Reshaping a minibinder against an Escherichia coli GTP-binding protein

The target, an E. coli GTP-binding protein or possibly one domain of it: MIAESIDPSAVRQFIIQYNIAMQKQLAAHPELANDEVALQEVNAALFKEYLPLLQKSEPTIKQPVRWKNALGELNANLDISIADPAKSSSSTNKDIKSLNFNMKLPLNVATETAKQLNLSEGMDAEKAQKRADKQISGMMTLGQMLQLITIDNNTASLQLRYTPGKVFFNGQEMSEEEFMSRAGRFVH

The starting binder, 68 residues long: MKMSSRLLFALFLLFFLSLIFSALRRYARAVDDDDDDDDDEAIRRAYEEFKREYRQHYEAFMEIRRRQ

Backbone model:
């Protein structure tokens, strides 16, 4: 099992549906790329349309994922906490209280999982192993180049925690604005 | 129809996570088993695609946030 089977169903559906709808809007209305006001209105409308996928949940959304094989265990967890409507002081009783995502992936477990997937596609054992080694090595290189994962003790990890005003990303605490500034470096 | 700034930022974080895993999955699917020694090129291509996709979504989110 690789990370694509780990995503929470409700969160995954929201992201997928929103992204599909945005692509459809941009394809149907190319002028939106150059009209900031219209694009903002489209974005706001799409958020409103697909937000209920998250809001139908209980106040806390938790999606743990655990996989075990002979070499060890893979763990990931997504925890989204929504503010209690009865205690909200504003008209936005659907406010986010916190978001927590953690993933730890021992590289030998990841490689064995990738091999099993390659075997299930019909590869012989030698090819399945060789491809798995390349897949995991390259994914780790890519993740480190993007500054998105850390590797320690042969284990890849990604940690993202948010409470209003604060972001904790892979061992570094920063403000929302500081995180946005760092993430914006990819656009330069 | 205003959205909470906290909700908008949380959605940005979820998109950010989604783009990370999408990039990793695209690379994993593109790996050639035996015949080509182009792993560095596949990694570079996935890196550039992530940057392109991220830029599009980052600009949209920043504009919405600015108007909120």
């Amino acid at each position: 099992m690789i990370a694509e089977s780990i995503d929470p169903s409700a969160v995954r559906q929201f992201i997928i549906q929103y992204n599909i709808a945005m692509q459809k809007q941009l394809a149907a209305h190319p002028e939106l790329a150059n009209d900031e006001v219209a694009l903002q209105e489209v974005n706001a409308a799409l958020f409103k349309e697909y937000l209920p996928l998250l809001q139908k949940s209980e106040p806390t959304i938790k999606q743990p994922v655990r996989w075990k094989n002979a070499l060890g265990e893979l763990n990931a967890n997504l925890d989204i906490s929504i503010a209690d409507p009865a205690k909200s002081s504003s008209s936005t009783n659907k406010d986010i209280k916190s978001l927590n995502f953690n993933m730890k992936l021992p590289l030998n477990v990841a490689t064995e999982t990738a091999k099993q997937l390659n075997l299930s596609e019909g590869m012989d054992a030698e090819k399945a192993q060789k491809r798995a080694d390349k897949q995991i090595s390259g994914m780790m290189t890519l993740g480190q180049m993007l500054q998105l994962i850390t590797i320690d003790n042969n284990t890849a990890s990604l940690q993202l925690r948010y409470t209003p005003g604060k972001v904790f990303f892979n061992g570094q605490e920063m403000s929302e604005e500081e995180f946005m500034s760092r993430a914006g470096r990819f656009v330069h | 129809m205003k959205m909470s700034s906290r909700l908008l930022f949380a959605l940005f974080l979820l998109f950010f996570l989604s783009l990370i895993f999408s990039a990793l999955r695209r690379y994993a699917r593109a790996v050639d088993d035996d015949d080509d020694d182009d792993d560095d090129e596949a990694i570079r291509r996935a890196y550039e695609e992530f940057k392109r996709e991220y830029r599009q979504h980052y600009e949209a989110f920043m504009e919405i946030r600015r108007r909120q």

The site is a largely hydrophobic surface where target strands, carrying L99, F101, L158 and L160, meet several helices. At one edge lie the target's basic K127, K130, R131 and K134. The binder offers two helices joined by an acidic loop. Every structure and binding outcome here is a computer prediction, not a measurement. Each mutant is compared with the parent, the best design so far.

We begin with F to Y at position 15, where the binder's phenylalanine rests against target Y18 and F47. Computed binding is about unchanged. The tyrosine finds no lasting partner, which suggests that this aromatic contact is dispensable. The starting design remains the parent.

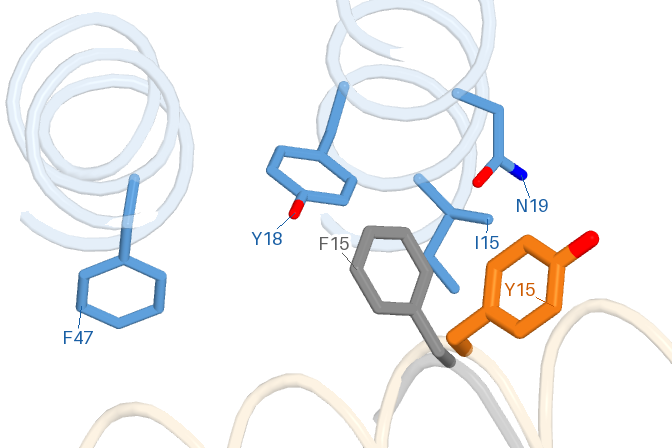
F to Y at position 15 near target Y18 and F47, with the old side chain gray, the new one orange and target residues blue. Each close-up shows one of several predicted models, with close polar atoms joined by dashes; the text goes by what most predictions agree on, which may be fewer bonds.

Next come A to S at position 10 and A to S at position 46, whose alanines touch target I96 and L142, respectively. Computed binding holds steady, and the parent stays. Both serines keep those neighbors, probably because an added hydroxyl takes little room.

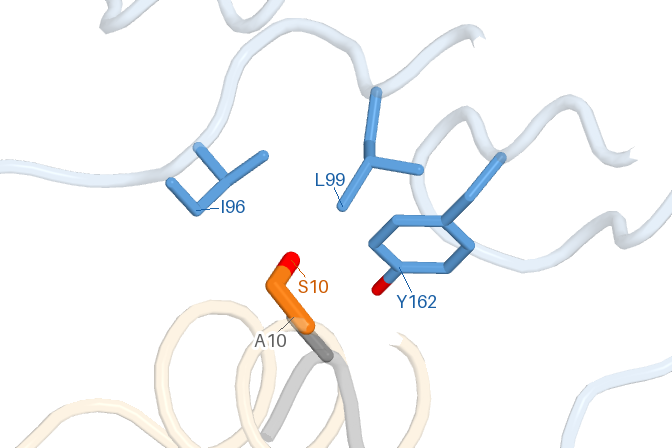
A to S at position 10, with target I96, L99 and Y162.

Another mutant combines L to M at position 13 with D to E at position 33. The leucine lies against target L160, Y162 and F179, while the aspartate touches target R131 and makes a backbone hydrogen bond to K134. Computed binding goes up, and this becomes the parent. The flexible methionine keeps the leucine's partners and adds target V167. The longer glutamate lies along target K127, K130 and R131, its backbone now bonding to K130. Better hydrophobic filling or an acid reaching farther into the basic patch could explain the gain, and the pairing leaves the credit open.

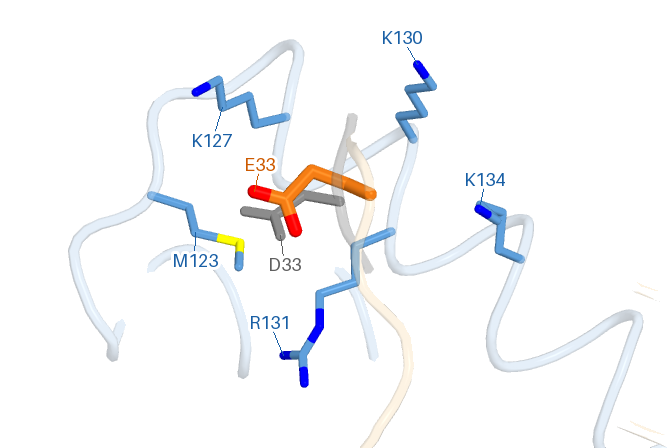
D to E at position 33, with target K127, K130, R131 and K134.

S to R at position 22 replaces a serine with no regular partner on the target. There is no real change in computed binding. The arginine finds no partner either and is not kept.

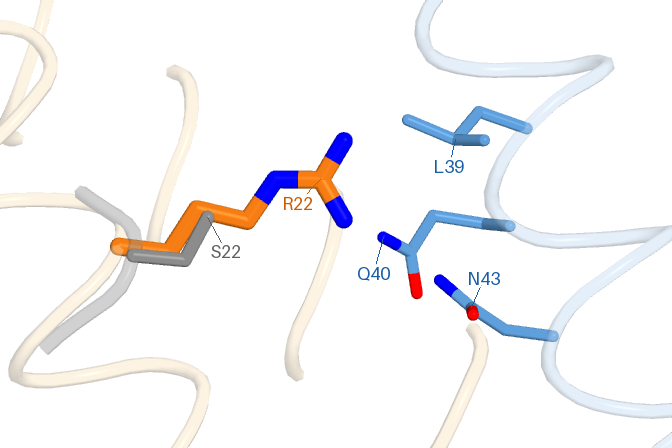
S to R at position 22, with target L39, Q40 and N43.

Y takes over in the next replacement, L to Y at position 11, where the leucine nestles among target F14, F47 and L54. Computed binding stays level, so the parent stands. The tyrosine retains only F47, implying that a close fit here matters little.

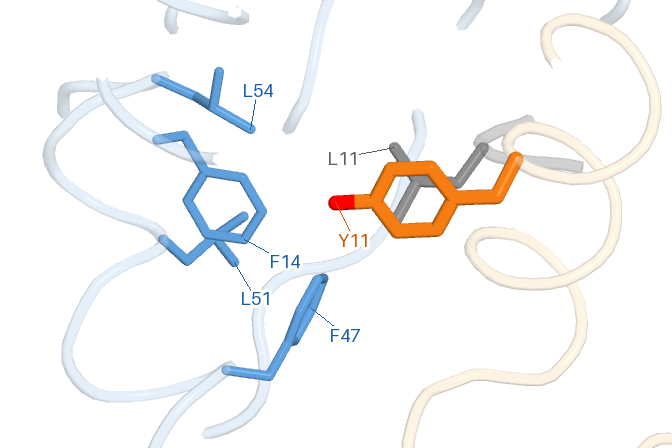
L to Y at position 11, with target F14, F47, L51 and L54.

I to K at position 64 alters a second-helix residue that also touches target F47. Computed binding hardly moves, and the parent is retained. The lysine loses that contact, which seems peripheral.

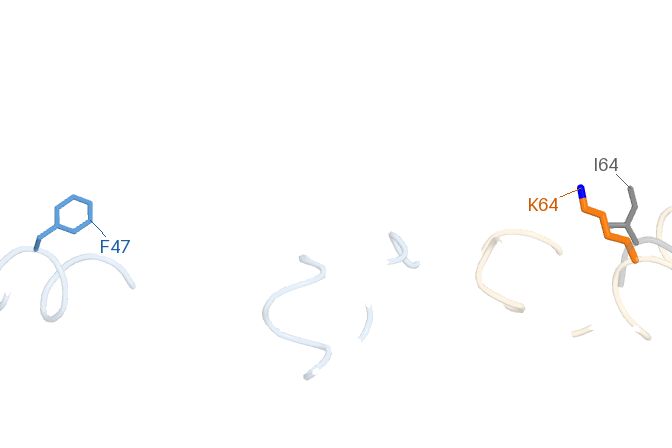
I to K at position 64, with target F47.

Now L to V at position 24 accompanies E to F at position 33. The leucine spans target M139 and L142, and the glutamate lies along the basic patch. Computed binding goes down, and both are discarded. The shorter valine reaches only M139. The phenylalanine still touches target K127 and R131 and makes backbone hydrogen bonds, but it offers no negative charge. Either loss could be responsible.

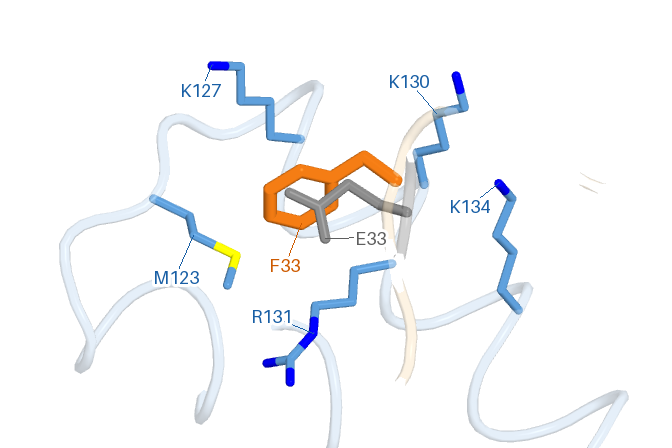
E to F at position 33, with target K127, K130, R131 and K134.

The following mutant carries Y to F at position 27 and E to D at position 59. In this parent the tyrosine covers target G138 and M139, while the glutamate merely sits near a like charge. Down goes computed binding, leaving the parent in place. The phenylalanine keeps the tyrosine's contacts and adds target Q135, and the aspartate makes no consistent target contact, so the contacts do not explain the drop. Aspartate favors helices less than glutamate does, which might contribute.

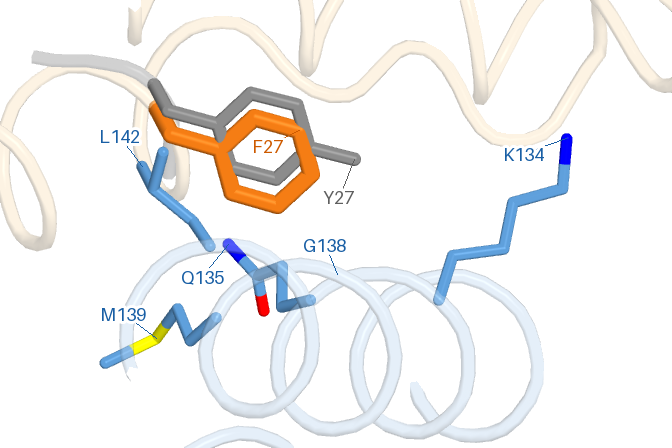
Y to F at position 27, with target K134, Q135, G138 and M139.

I to A at position 20 shortens a side chain lying against target L146 and L148. Computed binding goes up, making this the new parent. The alanine touches only L148, while binder Y27 regains contact with target Q135 and a hydrogen bond to the backbone of K134. Perhaps the branched isoleucine crowds this spot, and a methyl group lets the helix settle more comfortably.

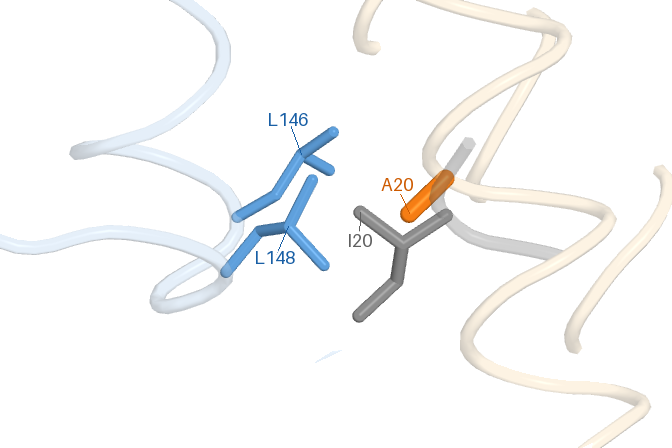
I to A at position 20, with target L146 and L148.

R to S at position 6 changes an arginine that leans on target P164. Computed binding is much the same, and the parent stays. The serine touches both P164 and Y162 of the target, so a long positive side chain appears unnecessary.

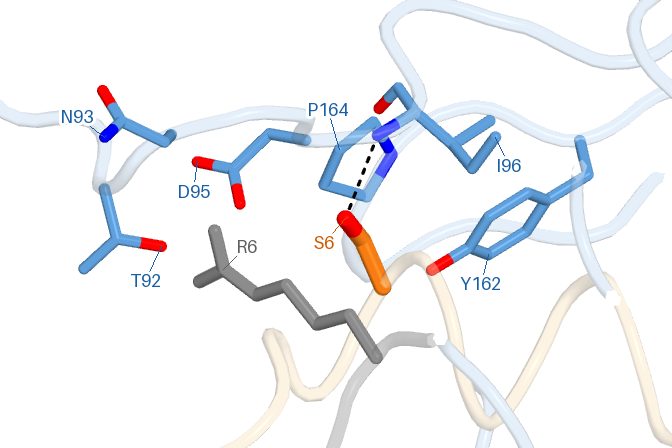
R to S at position 6, with target D95, Y162 and P164.

L to M at position 7 is then paired with S to R at position 22. The leucine only grazes target D95 and I96, and the serine is unengaged. The pair leaves computed binding where it is and is not adopted. Methionine settles against D95, a charged partner with little to offer it, and the arginine remains free.

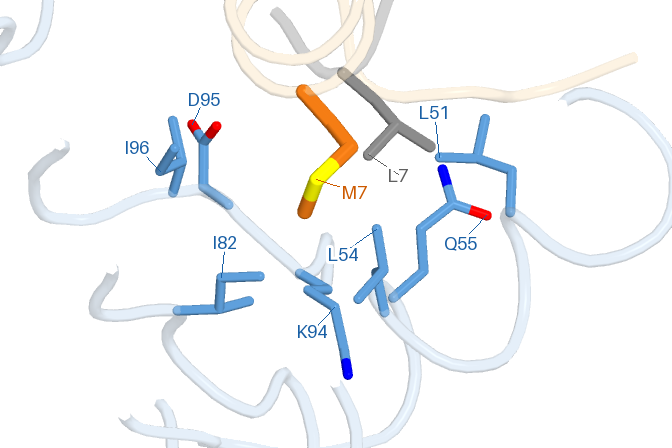
L to M at position 7, with target K94, D95 and I96.

I to T at position 43 alters a second-helix residue fitted against target G138, T141 and L142. Computed binding goes down, so the isoleucine stays. The threonine leaves those partners and touches target M145 instead. Glycine has no side chain, so G138 probably leaves a hollow that isoleucine fills better than the smaller, more polar threonine.

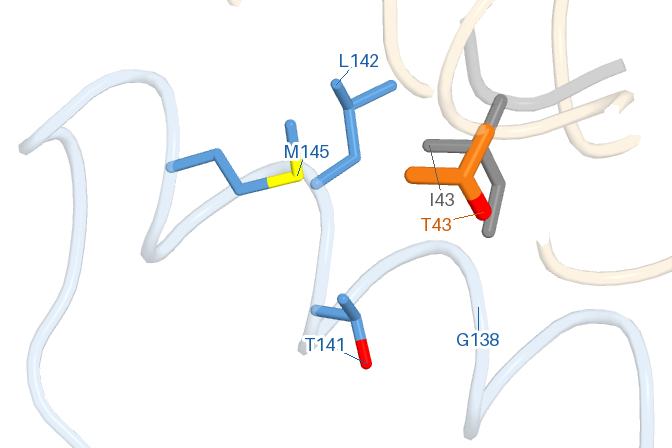
I to T at position 43, with target G138, T141, L142 and M145.

Next, D to G at position 32 joins Y to F at position 58. The aspartate makes a backbone hydrogen bond to target K134. The tyrosine bonds to the backbone of target M180 and lies across M180, A183, G184 and V187. Computed binding shows no clear shift, and the parent carries on. Glycine just brushes target R131, and phenylalanine keeps only M180, so neither hydrogen bond seems essential.

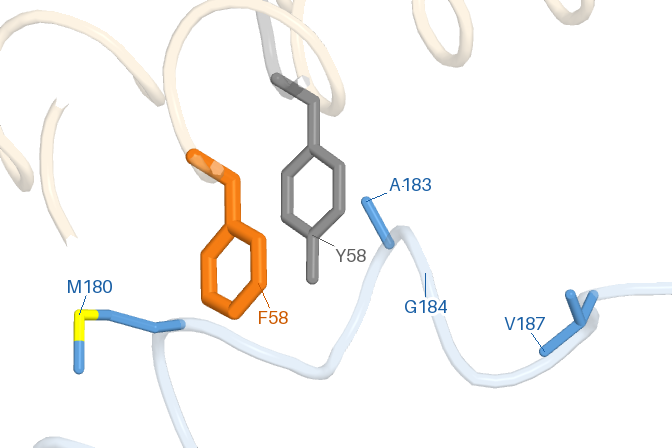
Y to F at position 58, with target M180, A183, G184 and V187.

S to R at position 22 returns alone, now in the parent carrying A20, where the serine still lacks a target partner. Computed binding is flat. The arginine again stays clear of the target and is left behind.

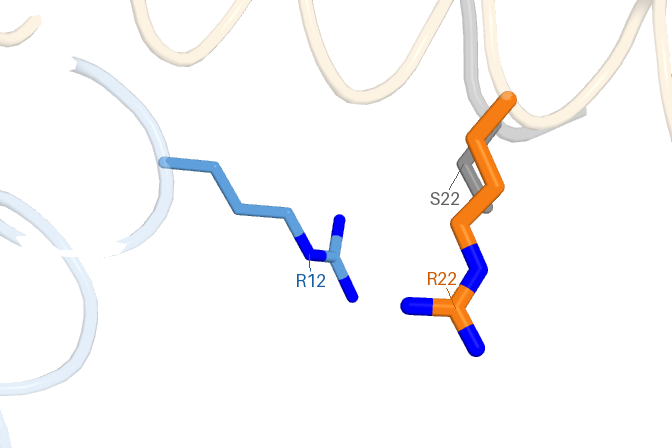
S to R at position 22, with target R12.

M to Q at position 3 changes a residue near the binder's tip that has no stable hold on the target in this parent. Computed binding remains about equal, as does the case for keeping the parent. The glutamine only skims target N93 and D95, apparently too lightly to matter.

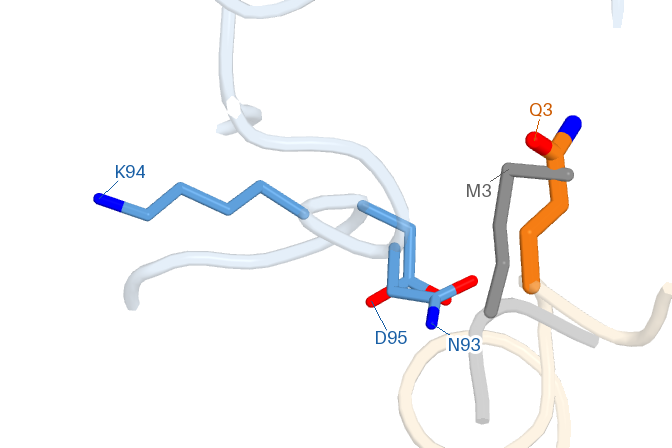
M to Q at position 3, with target N93, K94 and D95.

M to I at position 3, the same unattached methionine, comes with Y to F at position 27. Here the tyrosine covers target Q135, G138 and M139 and bonds to the backbone of K134. Computed binding neither rises nor falls appreciably, and the parent is unchanged. Isoleucine picks up target L51, while phenylalanine keeps the ring contacts without the hydrogen bond. The earlier drop involving F27 may therefore reflect D59 or the different parent, although I3 could be masking a cost here.

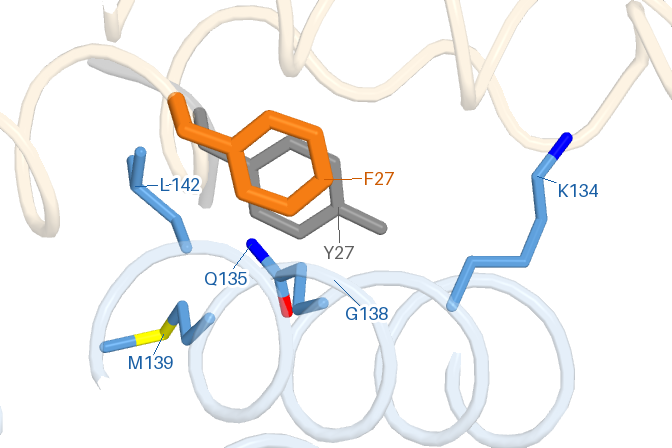
Y to F at position 27, with target K134, Q135, G138 and M139.

L to T at position 11 replaces a leucine now touching target F14 and F47. Computed binding is essentially unaffected, so the parent stays. Threonine keeps only F14. With both a larger and a smaller residue tolerated, this position looks permissive.

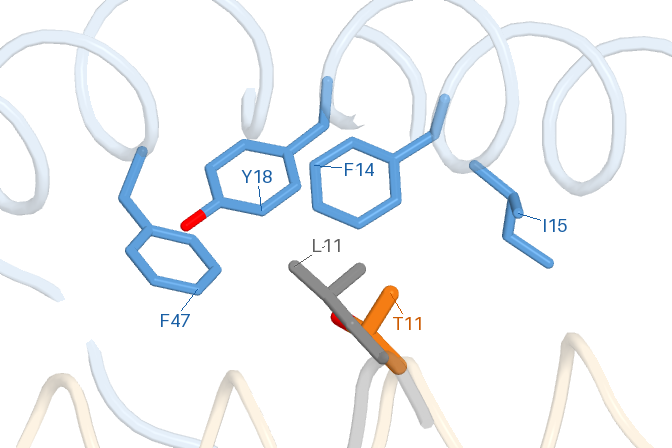
L to T at position 11, with target F14, Y18 and F47.

L to S at position 17 is combined with E to R at position 33. The leucine sits against target F101, L158 and L160, and the glutamate against K127, K130 and R131. Computed binding goes down, and neither replacement is kept. The serine makes only glancing contact with target L148 and L160. The arginine touches target M123 and R131, placing like charges together. Lost hydrophobic contact and repulsion are both plausible causes, and this mutant cannot separate them.

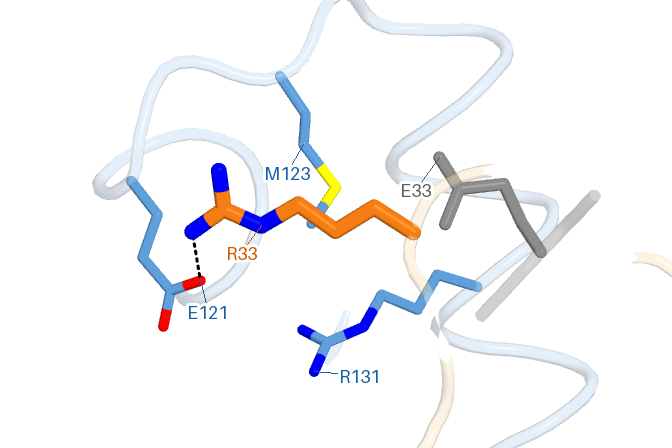
E to R at position 33, with target E121, M123 and R131 and the old binder laid onto the new pose.

The best design carries L to M at position 13, I to A at position 20 and D to E at position 33. Its computed binding is far above that of the start, and its interface is confidently predicted.

Its sequence is: MKMSSRLLFALFMLFFLSLAFSALRRYARAVDEDDDDDDDEAIRRAYEEFKREYRQHYEAFMEIRRRQ

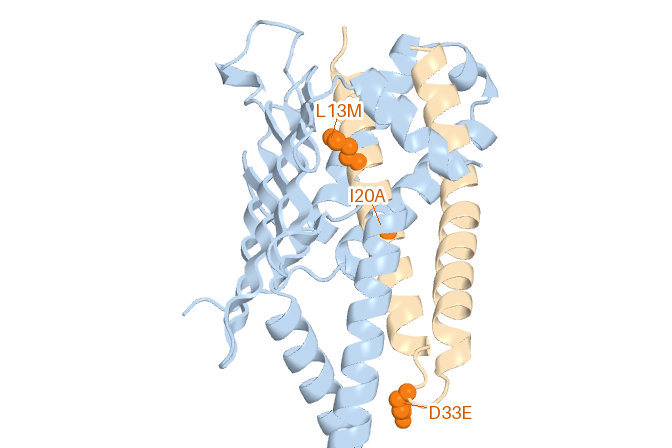
The final complex, with the target pale blue, the binder pale orange and side chains that differ from the start as orange spheres.

The predictions favor a broad hydrophobic face with side chains sized to each spot. Binder M13, L17 and F21 cover the target's strands, L24 meets target M139 and L142, and Y27 lays a ring over target G138. Binder F9, F12, F16, Y47, F50 and Y54 extend the interface, though none was varied. The clearest lessons come from single replacements: position 20 prefers small alanine to isoleucine beside target L148, while position 43 prefers hydrophobic isoleucine to threonine beside target G138 and L142.

Paired replacements give more tentative support to methionine at binder position 13, leucine at 17 and 24, and glutamate at 33, facing the target's basic patch. Binder positions 3, 6, 11, 15, 22 and 64 tolerate the changes tried without a predicted gain. The predictions argue against isoleucine's bulk at 20 and a smaller polar residue at 43 and, less firmly, against shrinking 17 or 24 or giving up the negative charge at 33.